Antibody recognition of a carboxymuconolactone decarboxylase family protein

The target was a carboxymuconolactone decarboxylase family protein from Actinomycetota.

Target sequence: MDQASSEQSSSTGQEITEAQARAARRTRGIERMSEIYNFEVGDGPGDFYGYTLEHLFGDIWERPGLSLRDRRLLLIGLMVADGLSDTLQVQLDSCLDKGDLSADDLEEIVVFLSHYAGWPKGAGLNNQVSTAIGRHNKKLAKQAEES

Starting antibody Fv, with heavy (H:) and light (L:) chains each numbered sequentially: VH: EVQLVQSGPELKKPGASVKVSCKASGYTFTVRFMNWVRQAPGQGLEWMGWIDISTSQTTYADDFKGRFVFSLDTSVSTAYLQISSLKAEDTAVYYCERRVLESNWGQGTLVTVSS VL: DIQVTQSPSSLSASVGDRVTITCITSTDIFAFLNWYQQKPGKVPKLLISGAEILQPGVPSRFSGSGSGTDFTLTISSLQPEDVATYYCLQQYRKLHTFGQGTKVEIK

The predicted pose of the binder on its target:
């Protein structure tokens, strides 16, 4: 059985090509990844970077169900557990610079995750949090100096 | 088609200041970052840093921290580079540039610093 | 900061020759390297992004390869209009770095 739709057809009949739609998603993905990481992200070759930019950052990160802060918290936990220290540092630095998590928040995260991820990983996280806070405070001091 | 149009050449004495403008025409707000690049006469390209068009946050390469200041006036889609306390070694062409998928360069602004 | 060493600094080759320019970075930048062409008196032009993605309108004789720390720009058959200075740019995270450039001349 069908349901007759009452409308919703647009009077504009323009169709974009699949190539144009992919390019738009890629641009959006680069922009979103750059926003989340707080630096200009470049393009990359092949299917891995294609899915990363077009789908992960161009679509999944834009889903309305979780905030940027929520997603950072999930990733910090995952990266600590998996020992992904380089990518973890990017999240720690960017969250402070964008204000999604405070230095106090990060110190609480160290305490919490040390009890779930274990002490060696907690110690690593503590060192990386201290580094991110130090960098962030140095940036704030320079900005105050320039005002 | 996006174009970046820069202000004209400047002749300055040491100790003066200069402000180079870079106006985007067309649409510019799908590109978040404006980069600045220096090229001294007969020399290579030097990345100076960027400004985030949406937040006005800046990042400077080490050699450009201090006398070089990036700024925006989003009401007229224009980015600025200000150089204070000009030195002879600041003589160069200064480019603005955006990079997302497609690179666009301003035509460059020659700043000449001589006594 | 990530150091970029581009080589050679200049080269001279005949029309039709295969030309290879290299950039080596001090740390792993994955594939975040661009190649630019600057013809005399002109503004730079992006040729290749993401180490190997050829930009629209760039002749197919240009190609890029590499990942990690070692990157190569290749011109398979040099043409007179390819006389230019070529630059790589590492674009890994916040701080970016141009190579010093390679001046390509005919003969």
């Amino acid at each position: 059985m069908d349901q007759a739709s009452s409308e919703q057809s647009s009077s504009t009949g323009q169709e974009i090509t699949e190539a144009q739609a992919r390019a738009a998603r890629r641009t959006r993905g680069i922009e979103r990844m750059s926003e989340i990481y707080n630096f200009e992200v470049g393009d990359g070759p092949g299917d891995f970077y294609g899915y990363t930019l077009e789908h992960l950052f161009g679509d999944i990160w834009e889903r309305p169900g979780l905030s940027l802060r929520d997603r950072r918290l999930l990733l910090i936990g995952l990266m600590v557990a998996d020992g992904l220290s380089d990518t973890l540092q990017v999240q720690l630095d960017s969250c402070l610079d964008k204000g999604d998590l405070s230095a106090d928040d990060l110190e609480e995260i160290v305490v919490f995750l040390s009890h779930y991820a274990g002490w060696p990983k907690g110690a690593g996280l503590n060192n990386q949090v201290s580094t991110a806070i130090g960098r962030h405070n140095k940036k704030l001091a320079k900005q105050a100096e320039e005002s | 088609e996006v174009q970046l149009v820069q202000s004209g050449p400047e002749l300055k004495k040491p100790g003066a200041s200069v402000k180079v403008s870079c106006k985007a025409s067309g649409y510019t707000f799908t590109v978040r970052f404006m980069n600045w690049v220096r090229q001294a006469p007969g020399q290579g390209l030097e990345w100076m840093g960027w400004i985030d068009i949406s937040t006005s946050q800046t990042t400077y390469a080490d050699d450009f921290k201090g006398r070089f200041v990036f700024s925006l006036d989003t009401s007229v889609s224009t980015a600025y580079l200000q150089i204070s306390s000009l030195k002879a070694e600041d003589t160069a062409v200064y480019y603005c540039e955006r990079r997302v998928l497609e690179s666009n360069w301003g035509q460059g602004t020659l700043v000449t610093v001589s006594s | 900061d990530i150091q970029v060493t581009q080589s050679p600094s200049s080269l001279s080759a005949s029309v039709g020759d295969r030309v290879t320019i290299t950039c080596i970075t001090s740390t792993d930048i994955f594939a975040f390297l661009n190649w630019y062409q600057q013809k005399p008196g002109k503004v730079p032009k992006l040729l290749i992004s993401g180490a190997e993605i050829l930009q629209p309108g760039v002749p197919s004789r240009f190609s890029g390869s590499g990942s990690g720390t070692d990157f190569t720009l290749t011109i398979s058959s040099l043409q007179p209009e390819d006389v230019a200075t070529y630059y790589c740019l590492q674009q890994y995270r916040k701080l970016h770095t141009f190579g010093q450039g390679t001046k390509v001349e005919i003969k």

Every structure and binding outcome here was predicted, and none was measured.

The first trial combined H:V31K, H:R99K and L:R93M. H:V31 grazed target E31, H:R99 formed a salt bridge with E40, and L:R93 lay against F39 and V90 while hydrogen-bonding to the D86 backbone (unprefixed residues are the target's). Computed binding went down. H:K31 paired with E31, but H:K99 lost the E40 bridge and L:M93 kept only the packing. The arginines' polar contacts probably outweighed the gain.

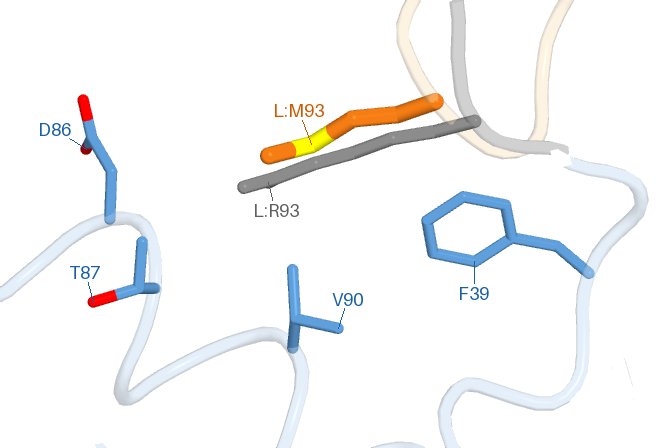
L:R93M near F39, D86 and V90, with the old side chain gray, the new one orange and target residues blue. Throughout, dashed lines are the polar contacts of just the one model drawn; the text goes by what most predictions agree on, which may be fewer bonds.

Again from the starting design, which served as the template, the second trial made H:T30V, H:W50Y and L:G50S. H:W50 rested on F39, while H:T30 brushed E31 and L:G50 skirted the D43–P45 loop. Computed binding fell sharply, and no reliable pose emerged. Tyrosine may have covered F39 less well, or serine crowded the loop.

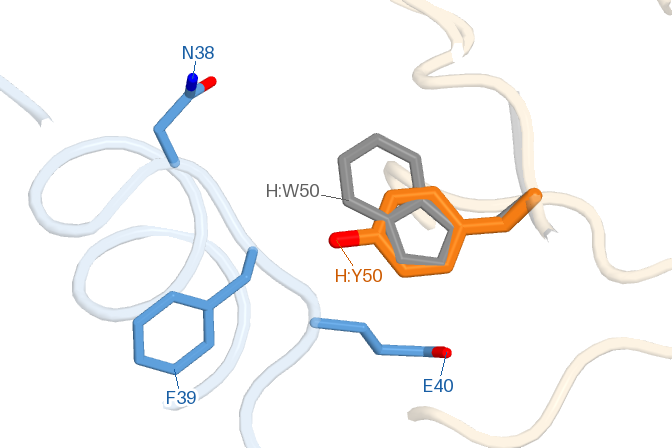
H:W50Y beside N38, F39 and E40, overlaid on the template's pose.

In the third trial, H:V31S, H:R32N and H:L101V altered a light touch on E31, an arginine lying against E35 near K98, and a leucine covering T27 and I30. Computed binding held about level. H:V101 retained only T27, H:S31 made no lasting contact, and H:N32 just reached E31. H:D52 gained a salt bridge to K98 while L:K94 lost one to D97, so gains and losses may have cancelled.

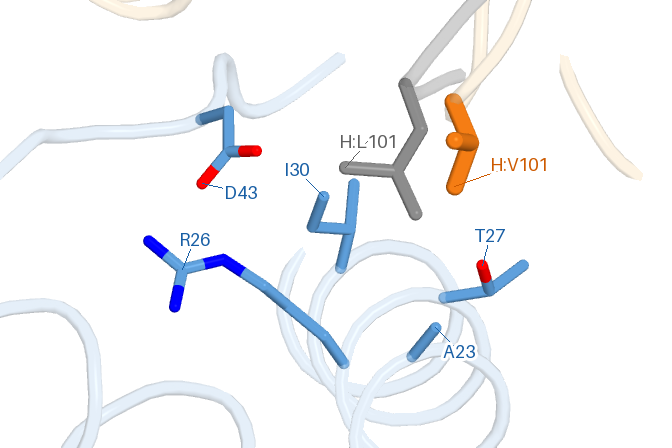
H:L101V near R26, T27 and I30.

The fourth trial joined H:L101G, L:F32L and L:R93G, replacing side chains that met T27 and I30, G42 and Y49, and F39, V90 and D86, respectively. A steep drop in computed binding followed, with no dependable placement of the antibody. Trimming these separate supports together probably removed too much contact surface.

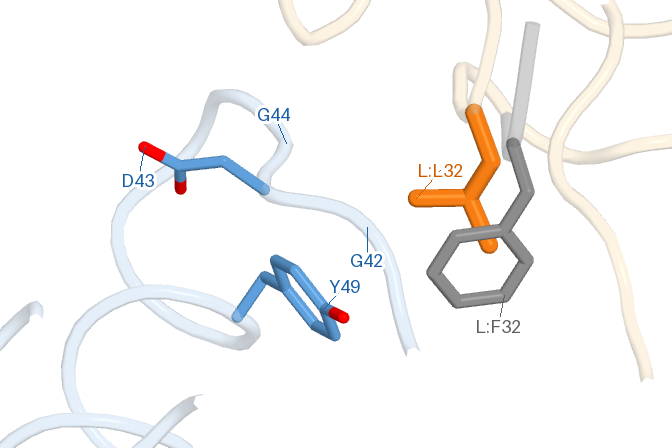
L:F32L beside G42, D43 and Y49.

The fifth trial tested H:R32V, H:N35D and L:G50I. H:R32 leaned on E35, H:N35 hydrogen-bonded to E40, and L:G50 bordered D43–P45. Computed binding went far down, leaving the pose uncertain. Aspartate would be expected to repel E40, and isoleucine might not fit where glycine had approached the loop.

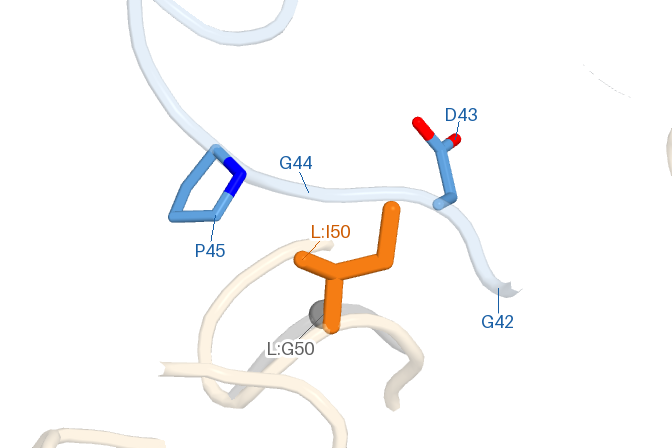
L:G50I beside target residues G42 to P45, overlaid on the template's pose.

H:T30N, H:F33K and L:I53S made up the sixth trial. The threonine skimmed E31, the phenylalanine pressed on F39 and E40, and the isoleucine covered D43–P45. The result was a large fall in computed binding, without a trustworthy structure. Although lysine might attract E40, the mutations likely sacrificed nonpolar packing on both loop patches.

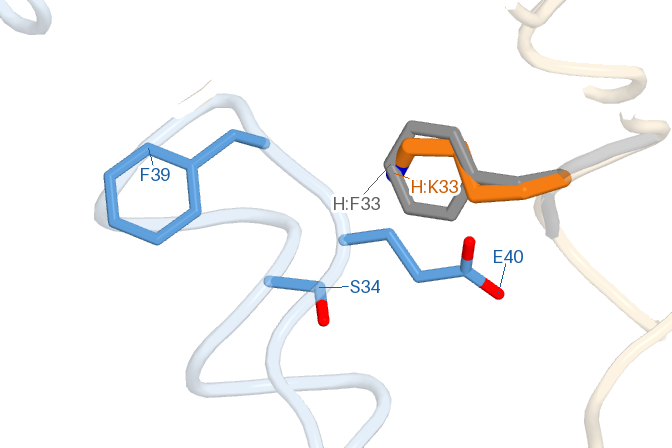
H:F33K near S34, F39 and E40, overlaid on the template's pose.

The seventh trial brought H:F33L, L:F30Y and L:R93K. H:F33 and L:R93 both met F39, and L:F30 glanced off Y49. Conservative as these mutations were, computed binding dropped heavily and no convincing pose was found. The F39 region may need the flat ring and long guanidinium-tipped side chain, beyond mere hydrophobicity and charge.

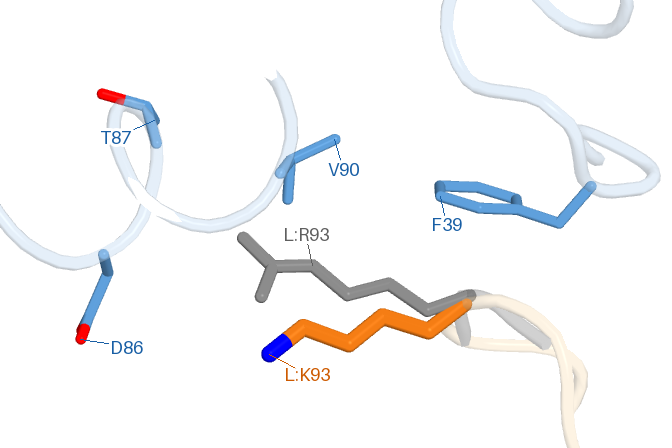
L:R93K near F39, D86 and V90, overlaid on the template's pose.

In the eighth trial, H:R99F, L:F30W and L:H96Q replaced the salt-bridge partner of E40 and residues at the fringes of Y49 and E40. Computed binding went down markedly, and the complex could not be placed with confidence. Phenylalanine cannot balance the charge on E40, a plausible cause, though the other mutations may have contributed.

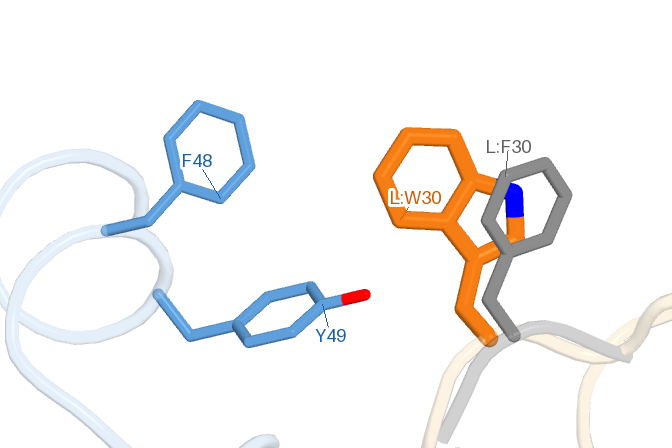
L:F30W beside F48 and Y49, overlaid on the template's pose.

The ninth trial introduced H:D52N, H:I53G and H:L101T. Neither H:D52 nor H:I53 had a consistent target contact, while H:L101 sat on T27 and I30. Computed binding went up, and this design became the template. H:N52 hydrogen-bonded to N38, H:G53 stayed clear of the target, and H:T101 only brushed the leucine's former partners. H:V100 now reached T27, and H:R32 moved away from E35 and K98 to form a salt bridge with E31. The new polar pairings probably helped, although no mutation was tested alone.

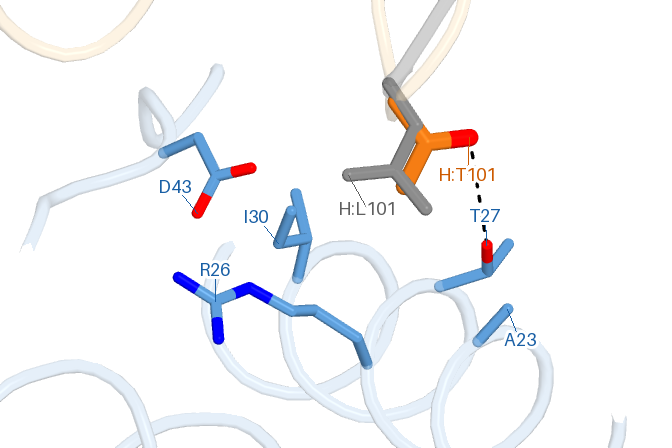
H:L101T near R26, T27 and I30.

The tenth trial applied L:G50T, L:I53V and L:R93Y. L:G50 and L:I53 faced D43–P45, and L:R93, still against F39 and V90, now formed a salt bridge with D86. Down went computed binding, by a wide margin, with no credible pose. Tyrosine could not supply that bridge, and the other mutations may have spoiled the fit to the loop.

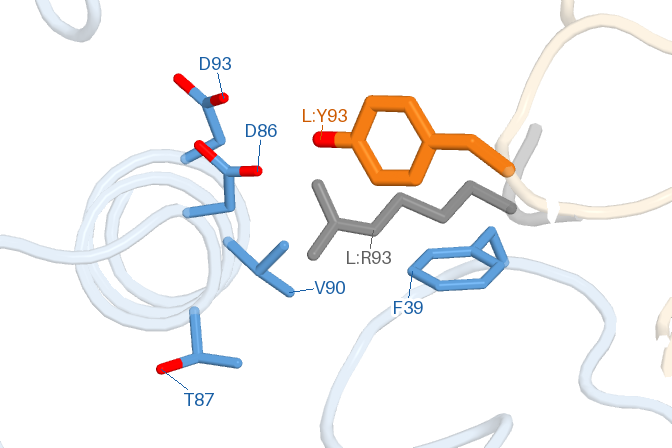
L:R93Y near F39, D86 and V90.

For the eleventh trial, H:R99H, H:T101S and L:F30M changed the arginine paired with E40 and residues in marginal contact with T27, I30 and Y49. Computed binding declined. H:S101 hydrogen-bonded to T27 and L:M30 settled against Y49, but the shorter, mostly neutral H:H99 scarcely reached E40. Losing the salt bridge again seemed to outweigh gains elsewhere.

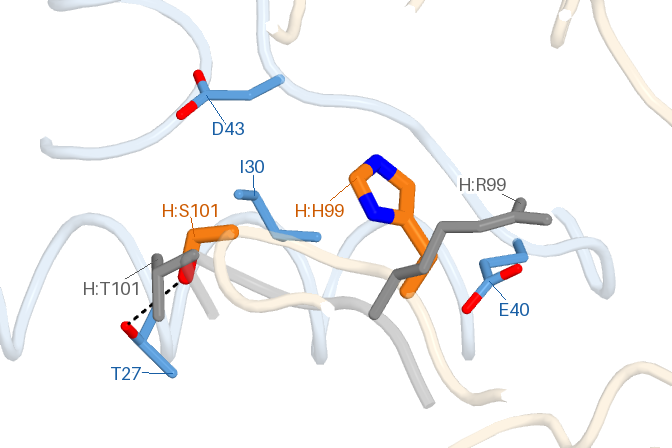
H:T101S and H:R99H with T27, I30 and E40.

The twelfth trial comprised H:R32N, H:T55N and L:F30Q. H:R32 was bridged to E31, H:T55 lightly met N38 and K98, and L:F30 grazed Y49. With these, computed binding rose, making this the new template. H:N32 hydrogen-bonded to E31, H:N55 to N38, and L:Q30 to Y49. Packing also appeared between H:V31 and E31, H:T101 and R26, and L:F32 and D43. Amides, which both donate and accept hydrogen bonds, apparently suited these polar partners. H:R32N had also been part of the level third trial, so its own contribution remained unclear.

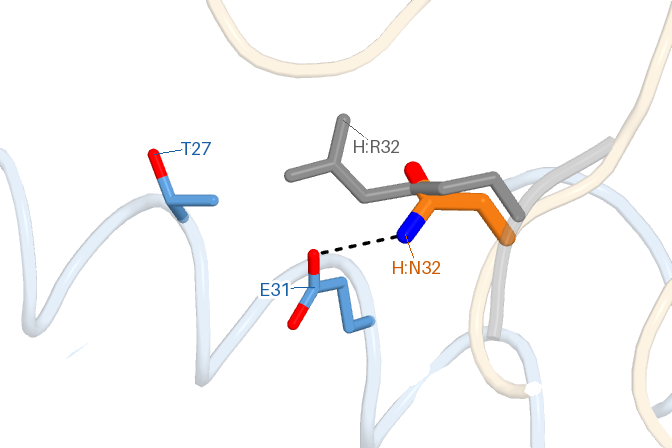
H:R32N near T27 and E31.

The thirteenth trial made H:N35E, H:N55D and L:F32I. The asparagines hydrogen-bonded to E40 and N38, respectively, and the phenylalanine spanned G42, D43 and Y49. Computed binding went down. H:D55 traded N38 for a salt bridge with K98, and L:I32 lost D43. H:E35 placed a negative charge beside E40, and the H:R99 bridge disappeared, suggesting that repulsion had disturbed this site.

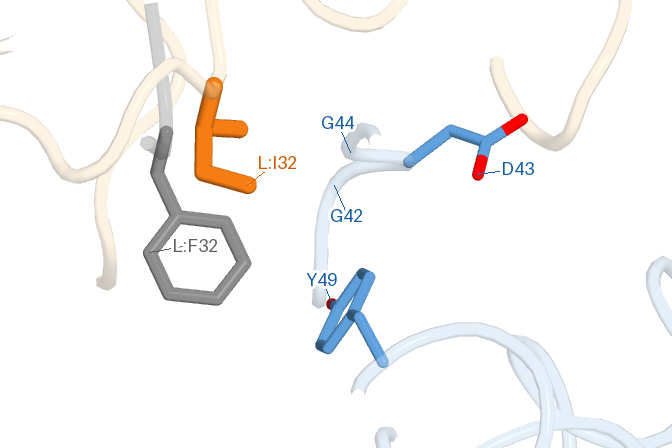
L:F32I beside G42, D43 and Y49.

In the fourteenth trial came H:V31K, H:Q57N and L:K94G. H:V31 rested on E31, H:Q57 hydrogen-bonded to N38 and the D97 backbone, and L:K94 lay on F39 near K139. Computed binding barely moved, and the template was retained. H:N57 kept only N38, H:K31 and L:G94 made faint contacts, and L:H96 closed on E40. Relief of repulsion from K139 may have offset the losses.

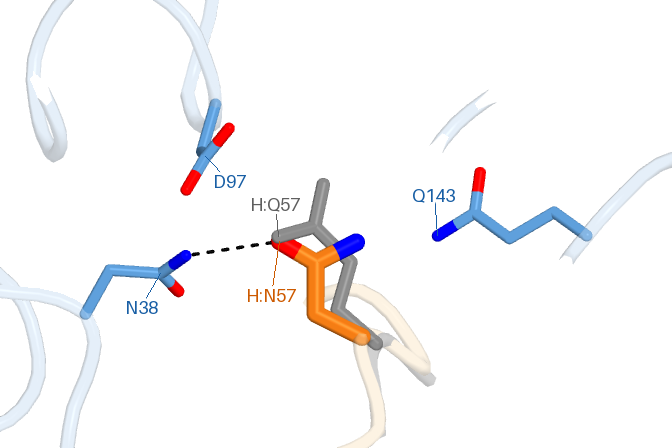
H:Q57N near N38, D97 and Q143.

The best design came from the twelfth trial and carried H:R32N, H:D52N, H:I53G, H:T55N, H:L101T and L:F30Q. Its computed binding was far above that of the start, with a moderately confident interface.

Final sequence: VH: EVQLVQSGPELKKPGASVKVSCKASGYTFTVNFMNWVRQAPGQGLEWMGWINGSNSQTTYADDFKGRFVFSLDTSVSTAYLQISSLKAEDTAVYYCERRVTESNWGQGTLVTVSS VL: DIQVTQSPSSLSASVGDRVTITCITSTDIQAFLNWYQQKPGKVPKLLISGAEILQPGVPSRFSGSGSGTDFTLTISSLQPEDVATYYCLQQYRKLHTFGQGTKVEIK

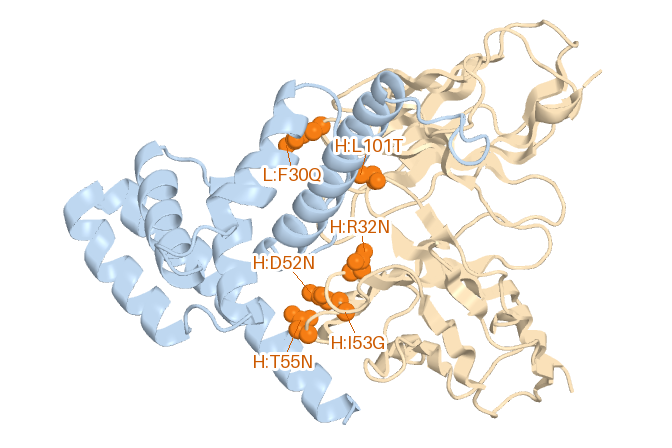
The final complex, with the target pale blue, the antibody pale orange and side chains differing from the start as orange spheres.

Because mutations came in groups, the preferences of single positions are inferences. The predictions favored a binder built around target F39 and E40. F39 was best served by aromatic H:F33 and H:W50 together with L:R93, whose arginine also reached D86, and E40 by arginine at H:99 and neutral asparagine at H:35. For the G42–P45 loop and Y49, they favored aromatic L:F32, nonpolar L:I53 and a small L:G50. Amides suited the surrounding polar groups: H:N52, H:N55 and H:Q57 at N38, H:N32 at E31, and L:Q30 at Y49. H:V100 covered T27 and I30, with threonine sufficient at H:101. The predictions argued against acids at H:35, side chains added at L:50, and replacement of H:R99, L:R93 or the central aromatic rings, even by similar residues.